Target, dephospho-CoA kinase from an Actinomycetota bacterium: MILVGLTGGIGSGKSTVSRLLHERGCAIIDGDQIARDLQVPHGPAIPALAARFPDAVHDGVLDRQKLAQTVFTNPDELAALNGIMLPLINEGIMAQIADHAQGNGLVVLDMPLLAEFPRRDLSGIVVVDIDPEIAVVRLVSQRGMNEDDVRARMSKQATREKRLAIADRVITNDGSFEDLVRQVDECVVWAKGLPKAGPRAGEPVRS

Starting binder, a nanobody of 113 residues: QVQLQESGGGLVQPGGSLRLSCAASGTNIRYTAIGWYRQAPGKERELVASINFIDLIYYAESVEGRFTISRDNVKNTLYLQMNSLKPEDTAMYYCRDMDTDSWGQGTQVTVSS

Predicted structure:
Amino acid sequence: MILVGLTGGIGSGKSTVSRLLHERGCAIIDGDQIARDLQVPHGPAIPALAARFPDAVHDGVLDRQKLAQTVFTNPDELAALNGIMLPLINEGIMAQIADHAQGNGLVVLDMPLLAEFPRRDLSGIVVVDIDPEIAVVRLVSQRGMNEDDVRARMSKQATREKRLAIADRVITNDGSFEDLVRQVDECVVWAKGLPKAGPRAGEPVRS
Amino acid sequence: QVQLQESGGGLVQPGGSLRLSCAASGTNIRYTAIGWYRQAPGKERELVASINFIDLIYYAESVEGRFTISRDNVKNTLYLQMNSLKPEDTAMYYCRDMDTDSWGQGTQVTVSS
Repeated sequence: MILVGLTGGIGSGKSTVSRLLHERGCAIIDGDQIARDLQVPHGPAIPALAARFPDAVHDGVLDRQKLAQTVFTNPDELAALNGIMLPLINEGIMAQIADHAQGNGLVVLDMPLLAEFPRRDLSGIVVVDIDPEIAVVRLVSQRGMNEDDVRARMSKQATREKRLAIADRVITNDGSFEDLVRQVDECVVWAKGLPKAGPRAGEPVRS
Repeated sequence: QVQLQESGGGLVQPGGSLRLSCAASGTNIRYTAIGWYRQAPGKERELVASINFIDLIYYAESVEGRFTISRDNVKNTLYLQMNSLKPEDTAMYYCRDMDTDSWGQGTQVTVSS
């Protein structure tokens, strides 16, 4: 397996790049989807939740409102929930990594804030980058946002420099969609030449 | 260090709307319990709304149906959309990382004619 981290800043188009990579046969590991799948009726988290929060689980179905009322009003209950769910989410991510470990496939770990919250021993890091002025124009025109508000939001993110400093490859989303597709195609070719991920690849780096 | 910066407060007439933002750094809000508290003059801070990493959501009874909490994991930012504001909603609003017990500086919301 080749395991590539994918990240980018506001307005960069990272989600578009992720979709394009998926269409080209890359496996996408999405931690938010893993968290949702753990909690479906009769899902993998339900037995542990039922044991710890019996009033919040009915016939294998999580009563999310009851659970929320229980955990947000009591710090000990919140800590207990975290102690169940956070390990399960990490195990889910690592299990998907392990499912691909023996293959020849390109696997993408789609992570916002990868510069701020790094992962161990990735084969490489792809950063989706955009000229800040083009990002402003795009967000204003596409979302109807005020330009001053957009610039204020952009100034509160991890710096472009920090993201570029961790990049092994940059996809620049300054041009047409066709140019973006071409760069994604080139990125896939480049990524196939990367070293295979190690046995601890994708684990969080603890601060 | 966890740092939380609130914004979006202001003066608004009854029935109006505001959107509060809380920009986080030093923590990944995707994996934390984070929420909004408020403190009116002479009163204790009270939990208004909270959300965690599995999208459990809590609202205080006094704001349910009027306020909406949300977050943007790409921006590492928490939001509170406040609709149908009442004079009783006048308070300093604080963002809190509930896992680390870290607080922001607050943003003032004033609802009056």

The site is largely helical. The binder's CDR2 lies against the target's Arg64, Phe72, Leu81 and Met85, CDR1 reaches toward the target's Asp32, and CDR3 meets its Asn82. Residues are numbered sequentially along each chain, not by an antibody scheme. All structures and outcomes here come from computation rather than experiment.

Each mutant is made from the best design so far, called the parent sequence, and compared with it. Mutations are always in the binder.

Imagine a binder that differs from the start only by Leu56Tyr, replacing a CDR2 leucine nestled among the target's Arg64, Leu67, Ala68 and Phe72. How would its affinity compare?

Predicted affinity is far lower, and the parent sequence stays. The mutant cannot be placed reliably on the target, so its contacts are unknown. A tyrosine ring may be too large for the space that leucine fills.

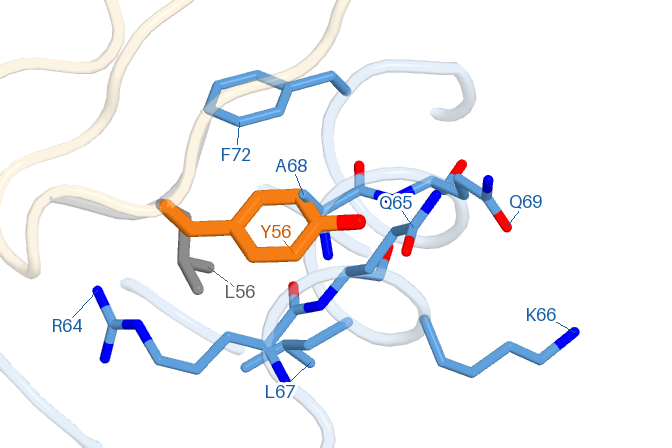
Leu56Tyr overlaid on the parent's pose near target Arg64, Leu67, Ala68 and Phe72, with the old side chain gray, the new one orange and target residues blue. Throughout, dashed lines are the polar contacts of just the one model drawn; the text counts only contacts that most of the models share.

Asp55Gln changes a CDR2 residue that makes a backbone hydrogen bond with the target's Arg64. Would dropping it from the panel mean missing a better binder?

No, predicted binding declines, and Asp55 stays. Glutamine keeps the hydrogen bond, so the contacts do not explain the loss. Aspartate's negative charge may simply be useful near the arginine.

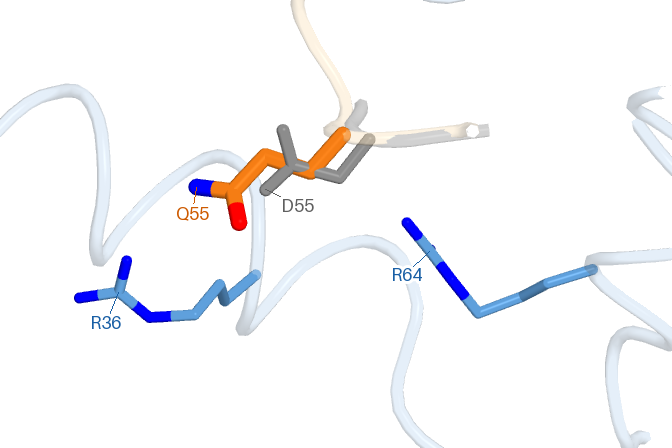
Asp55Gln beside target Arg36 and Arg64.

Judge the mutant combining Asn28Thr and Tyr58Leu. In CDR1, Asn28 rests on the target's Phe117, while Tyr58 in CDR2 covers its Gln69, Phe72 and Thr73. Does binding drop?

No, it is predicted to climb, and both mutations enter the parent sequence. The binder shifts: Thr28 only grazes the target's Leu113, and Leu58 meets its Ala68, Gln69 and Phe72. Binder Tyr31 and Asn76 lose target Leu86 and Leu113, respectively. The new seating may fit better overall, but neither mutation can be credited alone.

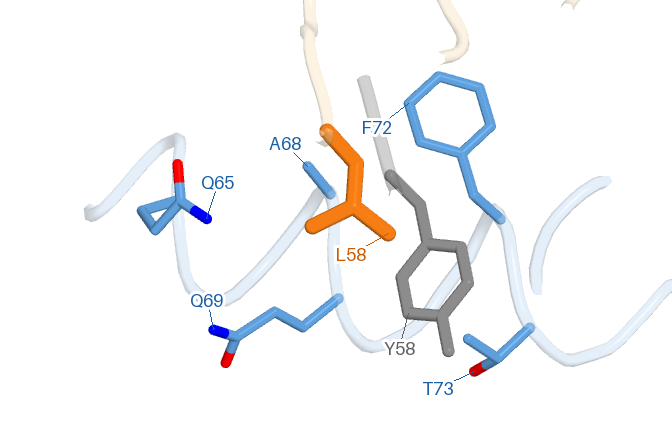
Tyr58Leu among target Ala68, Gln69, Phe72 and Thr73.

Ile54 in CDR2 touches the target's Gln39, Leu81 and Met85 and makes a backbone hydrogen bond with its Arg64. Relative to the parent sequence, is Ile54Leu a tighter or a looser binder?

It is modelled as tighter and is carried forward. Leucine keeps the same partners. Binder Tyr31 gains contact with target Asp32, while binder Phe53 loses target Asn82 and Met85, and binder Leu56 loses target Ala68. Branching farther from the backbone may suit this mostly hydrophobic patch, though the contacts give no clear reason.

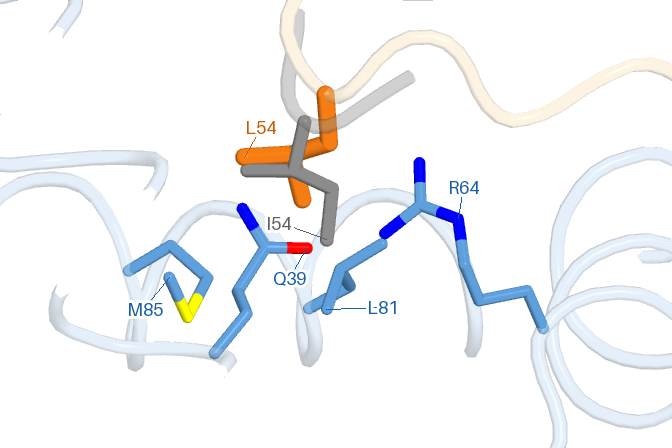
Ile54Leu with target Gln39, Arg64, Leu81 and Met85.

Would Asn52Leu, which replaces a polar CDR2 residue lying against the target's Phe72, compromise the binder's hold?

Yes, the predicted hold is far weaker, and Asn52 stays. No dependable bound structure emerges. Leucine looks like a natural partner for an aromatic ring, but asparagine's compact amide may help shape the loop in a way that a hydrocarbon cannot.

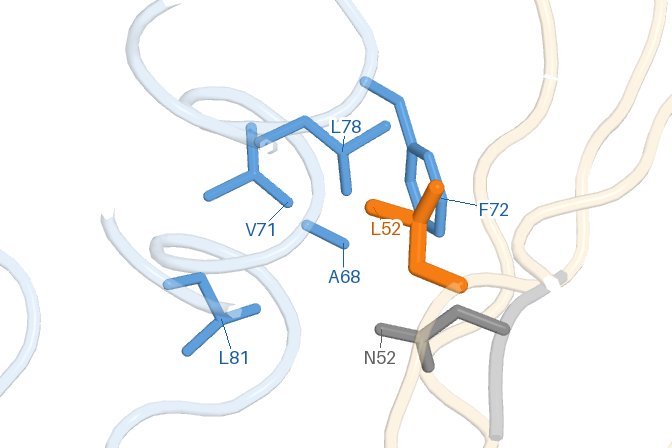
Asn52Leu overlaid on the parent's pose near target Phe72, Leu78 and Leu81.

Picture the parent sequence with Leu56Ile and Ile57Asn in CDR2. Leu56 presses against the target's Arg64, Leu67 and Phe72, whereas Ile57 only brushes its Gln65, Ala68 and Phe72. How would affinity compare?

Computed affinity is much lower, and neither mutation is kept. The model finds no convincing way to seat this mutant. Isoleucine's branch next to the backbone may fit poorly at 56, or asparagine at 57 may unsettle the loop.

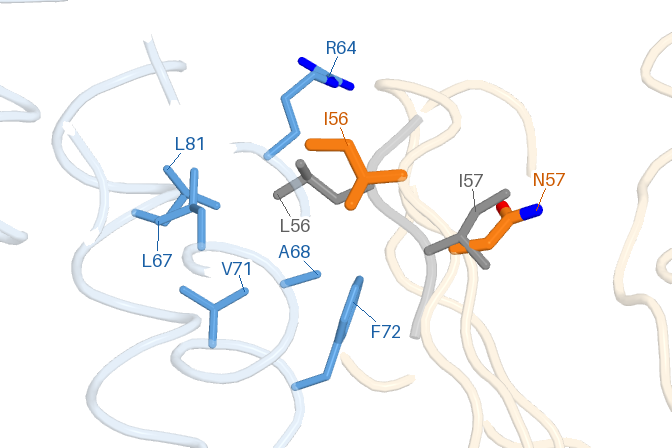
Leu56Ile and Ile57Asn overlaid on the parent's pose near target Arg64, Leu67, Ala68 and Phe72.

Take Asn52Thr, Ile57Lys and Asp99Ala together. Asn52 touches the target's Phe72, Ile57 skims its Gln65, Ala68 and Phe72, and Asp99 in CDR3 hydrogen-bonds to its Asn82. Would skipping this mutant mean missing a better binder?

No, predicted binding falls steeply, and the parent sequence stands. The mutant's position on the target is uncertain. Alanine cannot make a side-chain hydrogen bond, and threonine and lysine may disturb CDR2, but their effects cannot be separated.

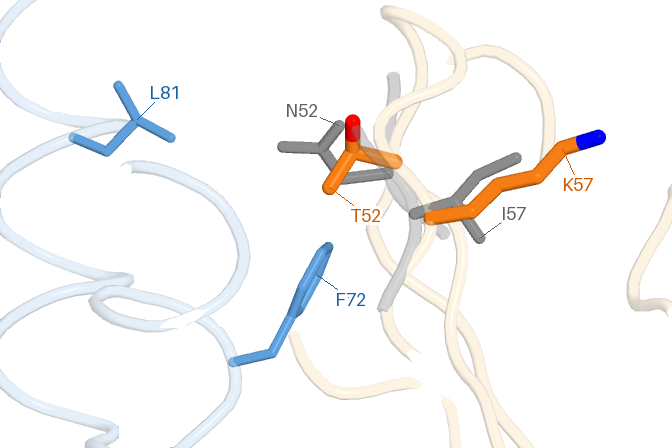
Asn52Thr and Ile57Lys overlaid on the parent's pose near target Phe72 and Leu81.

Judge Ser50Asp, which changes a small CDR2 residue tucked against the target's Phe72. Does binding drop?

Yes, it is predicted to drop sharply, and the mutation is discarded. Aspartate still touches the ring, but the binder shifts. Its Tyr31 loses both packing and a hydrogen bond with target Asp32, and its Lys75 approaches the similarly charged target Arg143. Burying a negative charge against a nonpolar ring is probably costly.

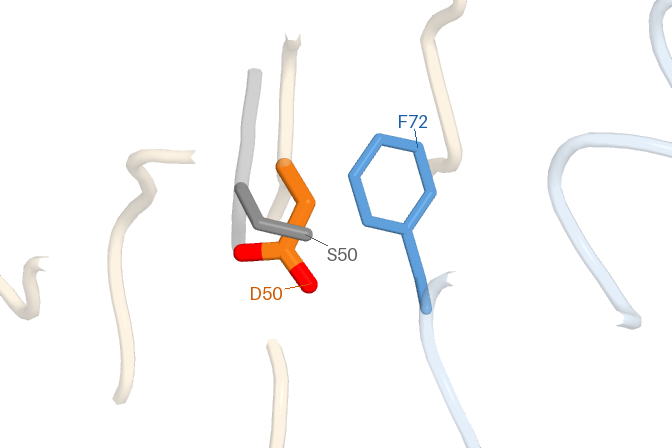
Ser50Asp against target Phe72.

Ser50Ala changes the same serine beside the target's Phe72. Is this mutant tighter or looser than the parent sequence?

The prediction is tighter, and Ala50 joins the parent sequence. Alanine touches the same ring, with no contact changes elsewhere. Removing the hydroxyl probably spares the cost of burying a polar group while keeping the side chain small.

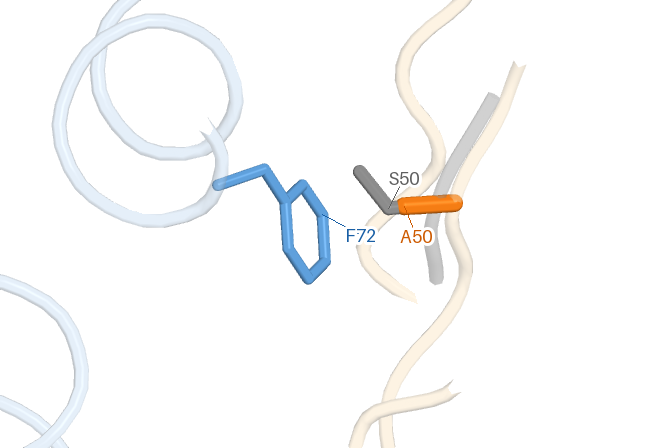
Ser50Ala against target Phe72.

Tyr31 in CDR1 now contacts the target's Ile10, Asp32, Pro112 and Leu113, and hydrogen-bonds to that aspartate. Would Tyr31Leu compromise the hold?

Yes, the hold is expected to weaken, so Tyr31 remains. Of those partners, leucine retains only Leu113. Binder Arg30 and Asn73 also lose target Ile10, and new contacts made by binder Phe53 and Lys75 apparently do not compensate. Leucine probably falls short because it lacks tyrosine's reach and hydroxyl.

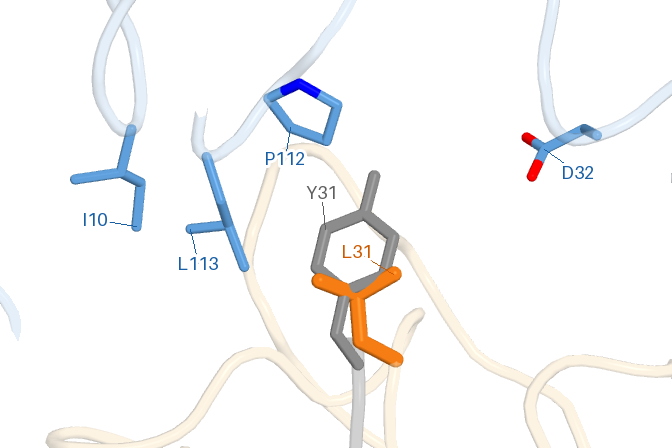
Tyr31Leu with target Ile10, Asp32, Pro112 and Leu113.

Imagine making Leu58Tyr, Met98Leu and Asp99Asn at once. Leu58 lies on the target's Ala68, Gln69 and Phe72; in CDR3, Met98 touches the same Phe72 and Asp99 hydrogen-bonds to target Asn82. How would affinity compare?

Predicted affinity is higher, and all three mutations are carried forward. The restored Tyr58 adds target Thr73 to leucine's contacts, Leu98 settles on target Leu78, and Asn99 keeps the hydrogen bond without a charge. Binder Ala23 also meets target Arg151. Broader packing may help, but no mutation is isolated here, so the better residue at 58 remains unsettled.

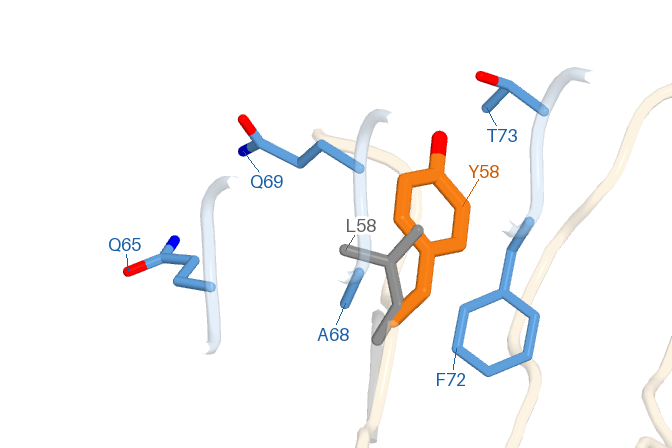
Leu58Tyr among target Ala68, Gln69, Phe72 and Thr73.

Consider Ala50Val, Leu54Met and Ile57Asn together. Ala50 touches the target's Phe72, Leu54 contacts its Gln39, Arg64, Leu81 and Met85, and Ile57 grazes its Ala68 and Phe72. Would leaving this mutant out mean missing a better binder?

No, computed binding is far weaker, and none of the mutations is kept. All three positions retain their partners, but the binder shifts, separating its Ala23 from target Arg151 and its Arg30 from target Ile10 while forming contacts elsewhere. Valine may crowd the ring, although Ile57Asn has now appeared in two poor mutants and the cause is unresolved.

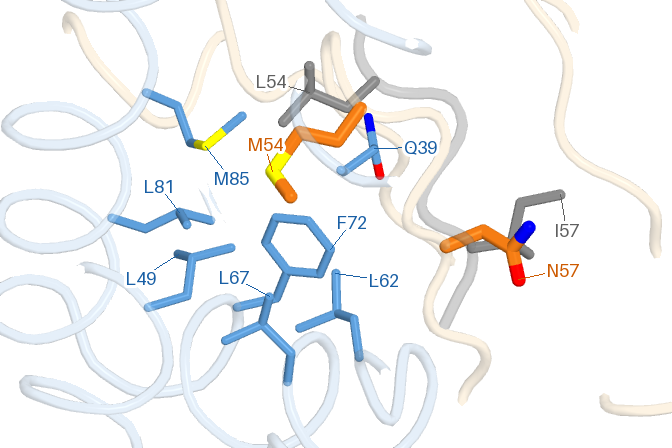
Leu54Met and Ile57Asn with target Gln39, Phe72, Leu81 and Met85.

Judge Phe53Leu paired with Ile57Val. In CDR2, Phe53 leans on the target's Leu86, and Ile57 lightly touches its Ala68 and Phe72. Does binding drop?

Yes, predicted binding drops a long way, and the parent sequence is retained. Leu53 reaches target Leu86 and Ile89, and Val57 stays peripheral. However, binder Ala23, Arg30 and Tyr31 lose target Arg151, Ile10 and Leu113, respectively. These distant losses may outweigh the local gain, and either mutation could be responsible.

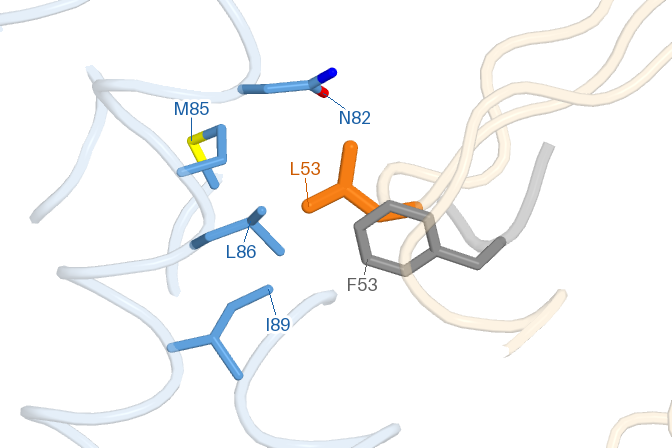
Phe53Leu near target Asn82, Met85, Leu86 and Ile89.

Asn52Phe puts an aromatic ring where asparagine meets the target's Phe72. Relative to the parent sequence, is this a tighter or a looser binder?

It is modelled as much looser, so Asn52 stays. Phenylalanine touches the target's Phe72, Leu78, Leu81 and Asn82, but binder Phe53 and Leu54 lose target Leu86 and Leu81 and pick up target Ala35. The ring seems to gain contacts by displacing its neighbours, consistent with asparagine supporting the loop's shape.

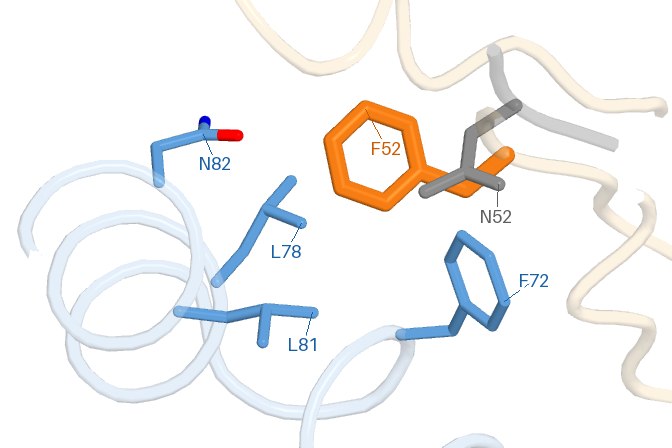
Asn52Phe among target Phe72, Leu78, Leu81 and Asn82.

Would Leu56Ala, which shortens the side chain lying among the target's Arg64, Leu67 and Phe72, compromise the hold?

Yes, severely in the prediction, and Leu56 is kept. No trustworthy bound arrangement is found. Alanine probably leaves a gap, and alongside the tyrosine result this suggests a space closely matched to leucine.

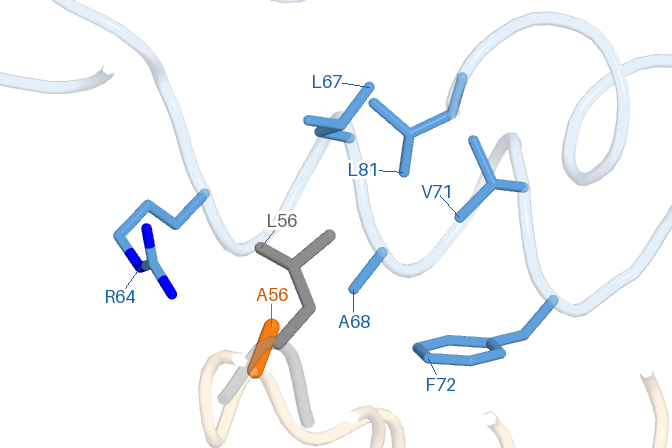
Leu56Ala overlaid on the parent's pose near target Arg64, Leu67 and Phe72.

Suppose the only change is Asn99Gln, lengthening the CDR3 amide that hydrogen-bonds to the target's Asn82. How would affinity compare?

Predicted affinity is roughly unchanged, and the parent sequence stays. Glutamine preserves the bond, although binder Thr28 and Val74 lose target Leu113 and Leu139. This position appears to accept either amide.

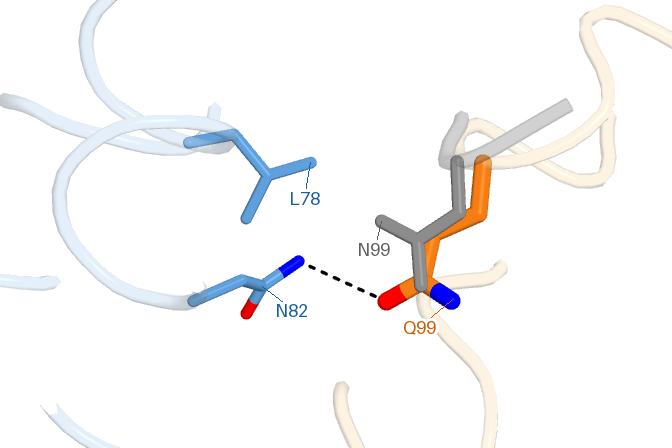
Asn99Gln beside target Leu78 and Asn82.

Tyr31Glu replaces the CDR1 tyrosine that hydrogen-bonds to the target's Asp32 and lies against that residue, Pro112 and Leu113. Would passing over it mean missing a better binder?

No, predicted binding declines greatly, and Tyr31 stays. Glutamate finds no lasting target contact, and the binder shifts, trading contacts with target Arg151 and Ile10 for others with target Phe117, Met85 and Gly9. The carboxylate is probably repelled by the target's Asp32, and it cannot replace the ring's packing.

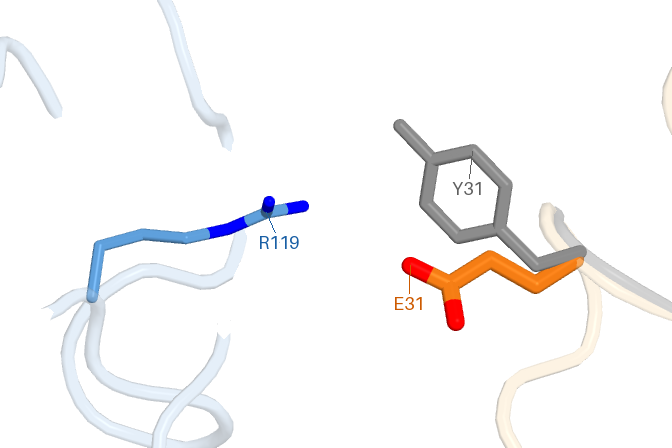
Tyr31Glu with target Arg119, the parent binder overlaid on the mutant's pose.

The best design, predicted to bind far better than the start, carries Asn28Thr, Ser50Ala, Ile54Leu, Met98Leu and Asp99Asn: QVQLQESGGGLVQPGGSLRLSCAASGTTIRYTAIGWYRQAPGKERELVAAINFLDLIYYAESVEGRFTISRDNVKNTLYLQMNSLKPEDTAMYYCRDLNTDSWGQGTQVTVSS

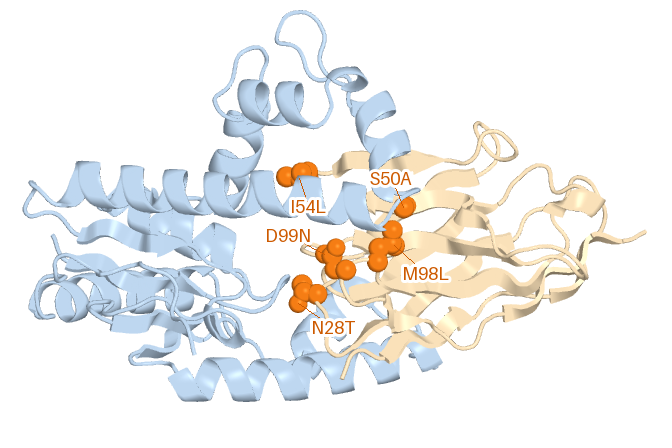
The whole final complex, with the target pale blue, the binder pale orange and side chains that differ from the start as orange spheres.

The predictions favor a binder whose CDR2 fits closely around the target's Phe72 and the nearby hydrophobic surface. That means a small nonpolar alanine at binder position 50, asparagine at 52, leucines at 54 and 56, and aspartate at 55 near the target's Arg64. Binder Phe53 and Tyr58 extend this surface, although those positions are varied only in combination.

In CDR1, the predictions favor tyrosine at 31, which supplies both packing and a hydrogen bond to the target's Asp32. In CDR3, leucine at 98 meets the target's Leu78, and either amide at 99 can bond to its Asn82. The framework adds contacts not probed by mutation, including a salt bridge from binder Lys75 to target Asp149.

The predictions argue against negative charge at binder positions 31 and 50, leucine at 31, bulky hydrophobic residues at 52, and side chains much larger or smaller than leucine at 56. They favor side chains that fit their own space while leaving the main contacts of their neighbours in place.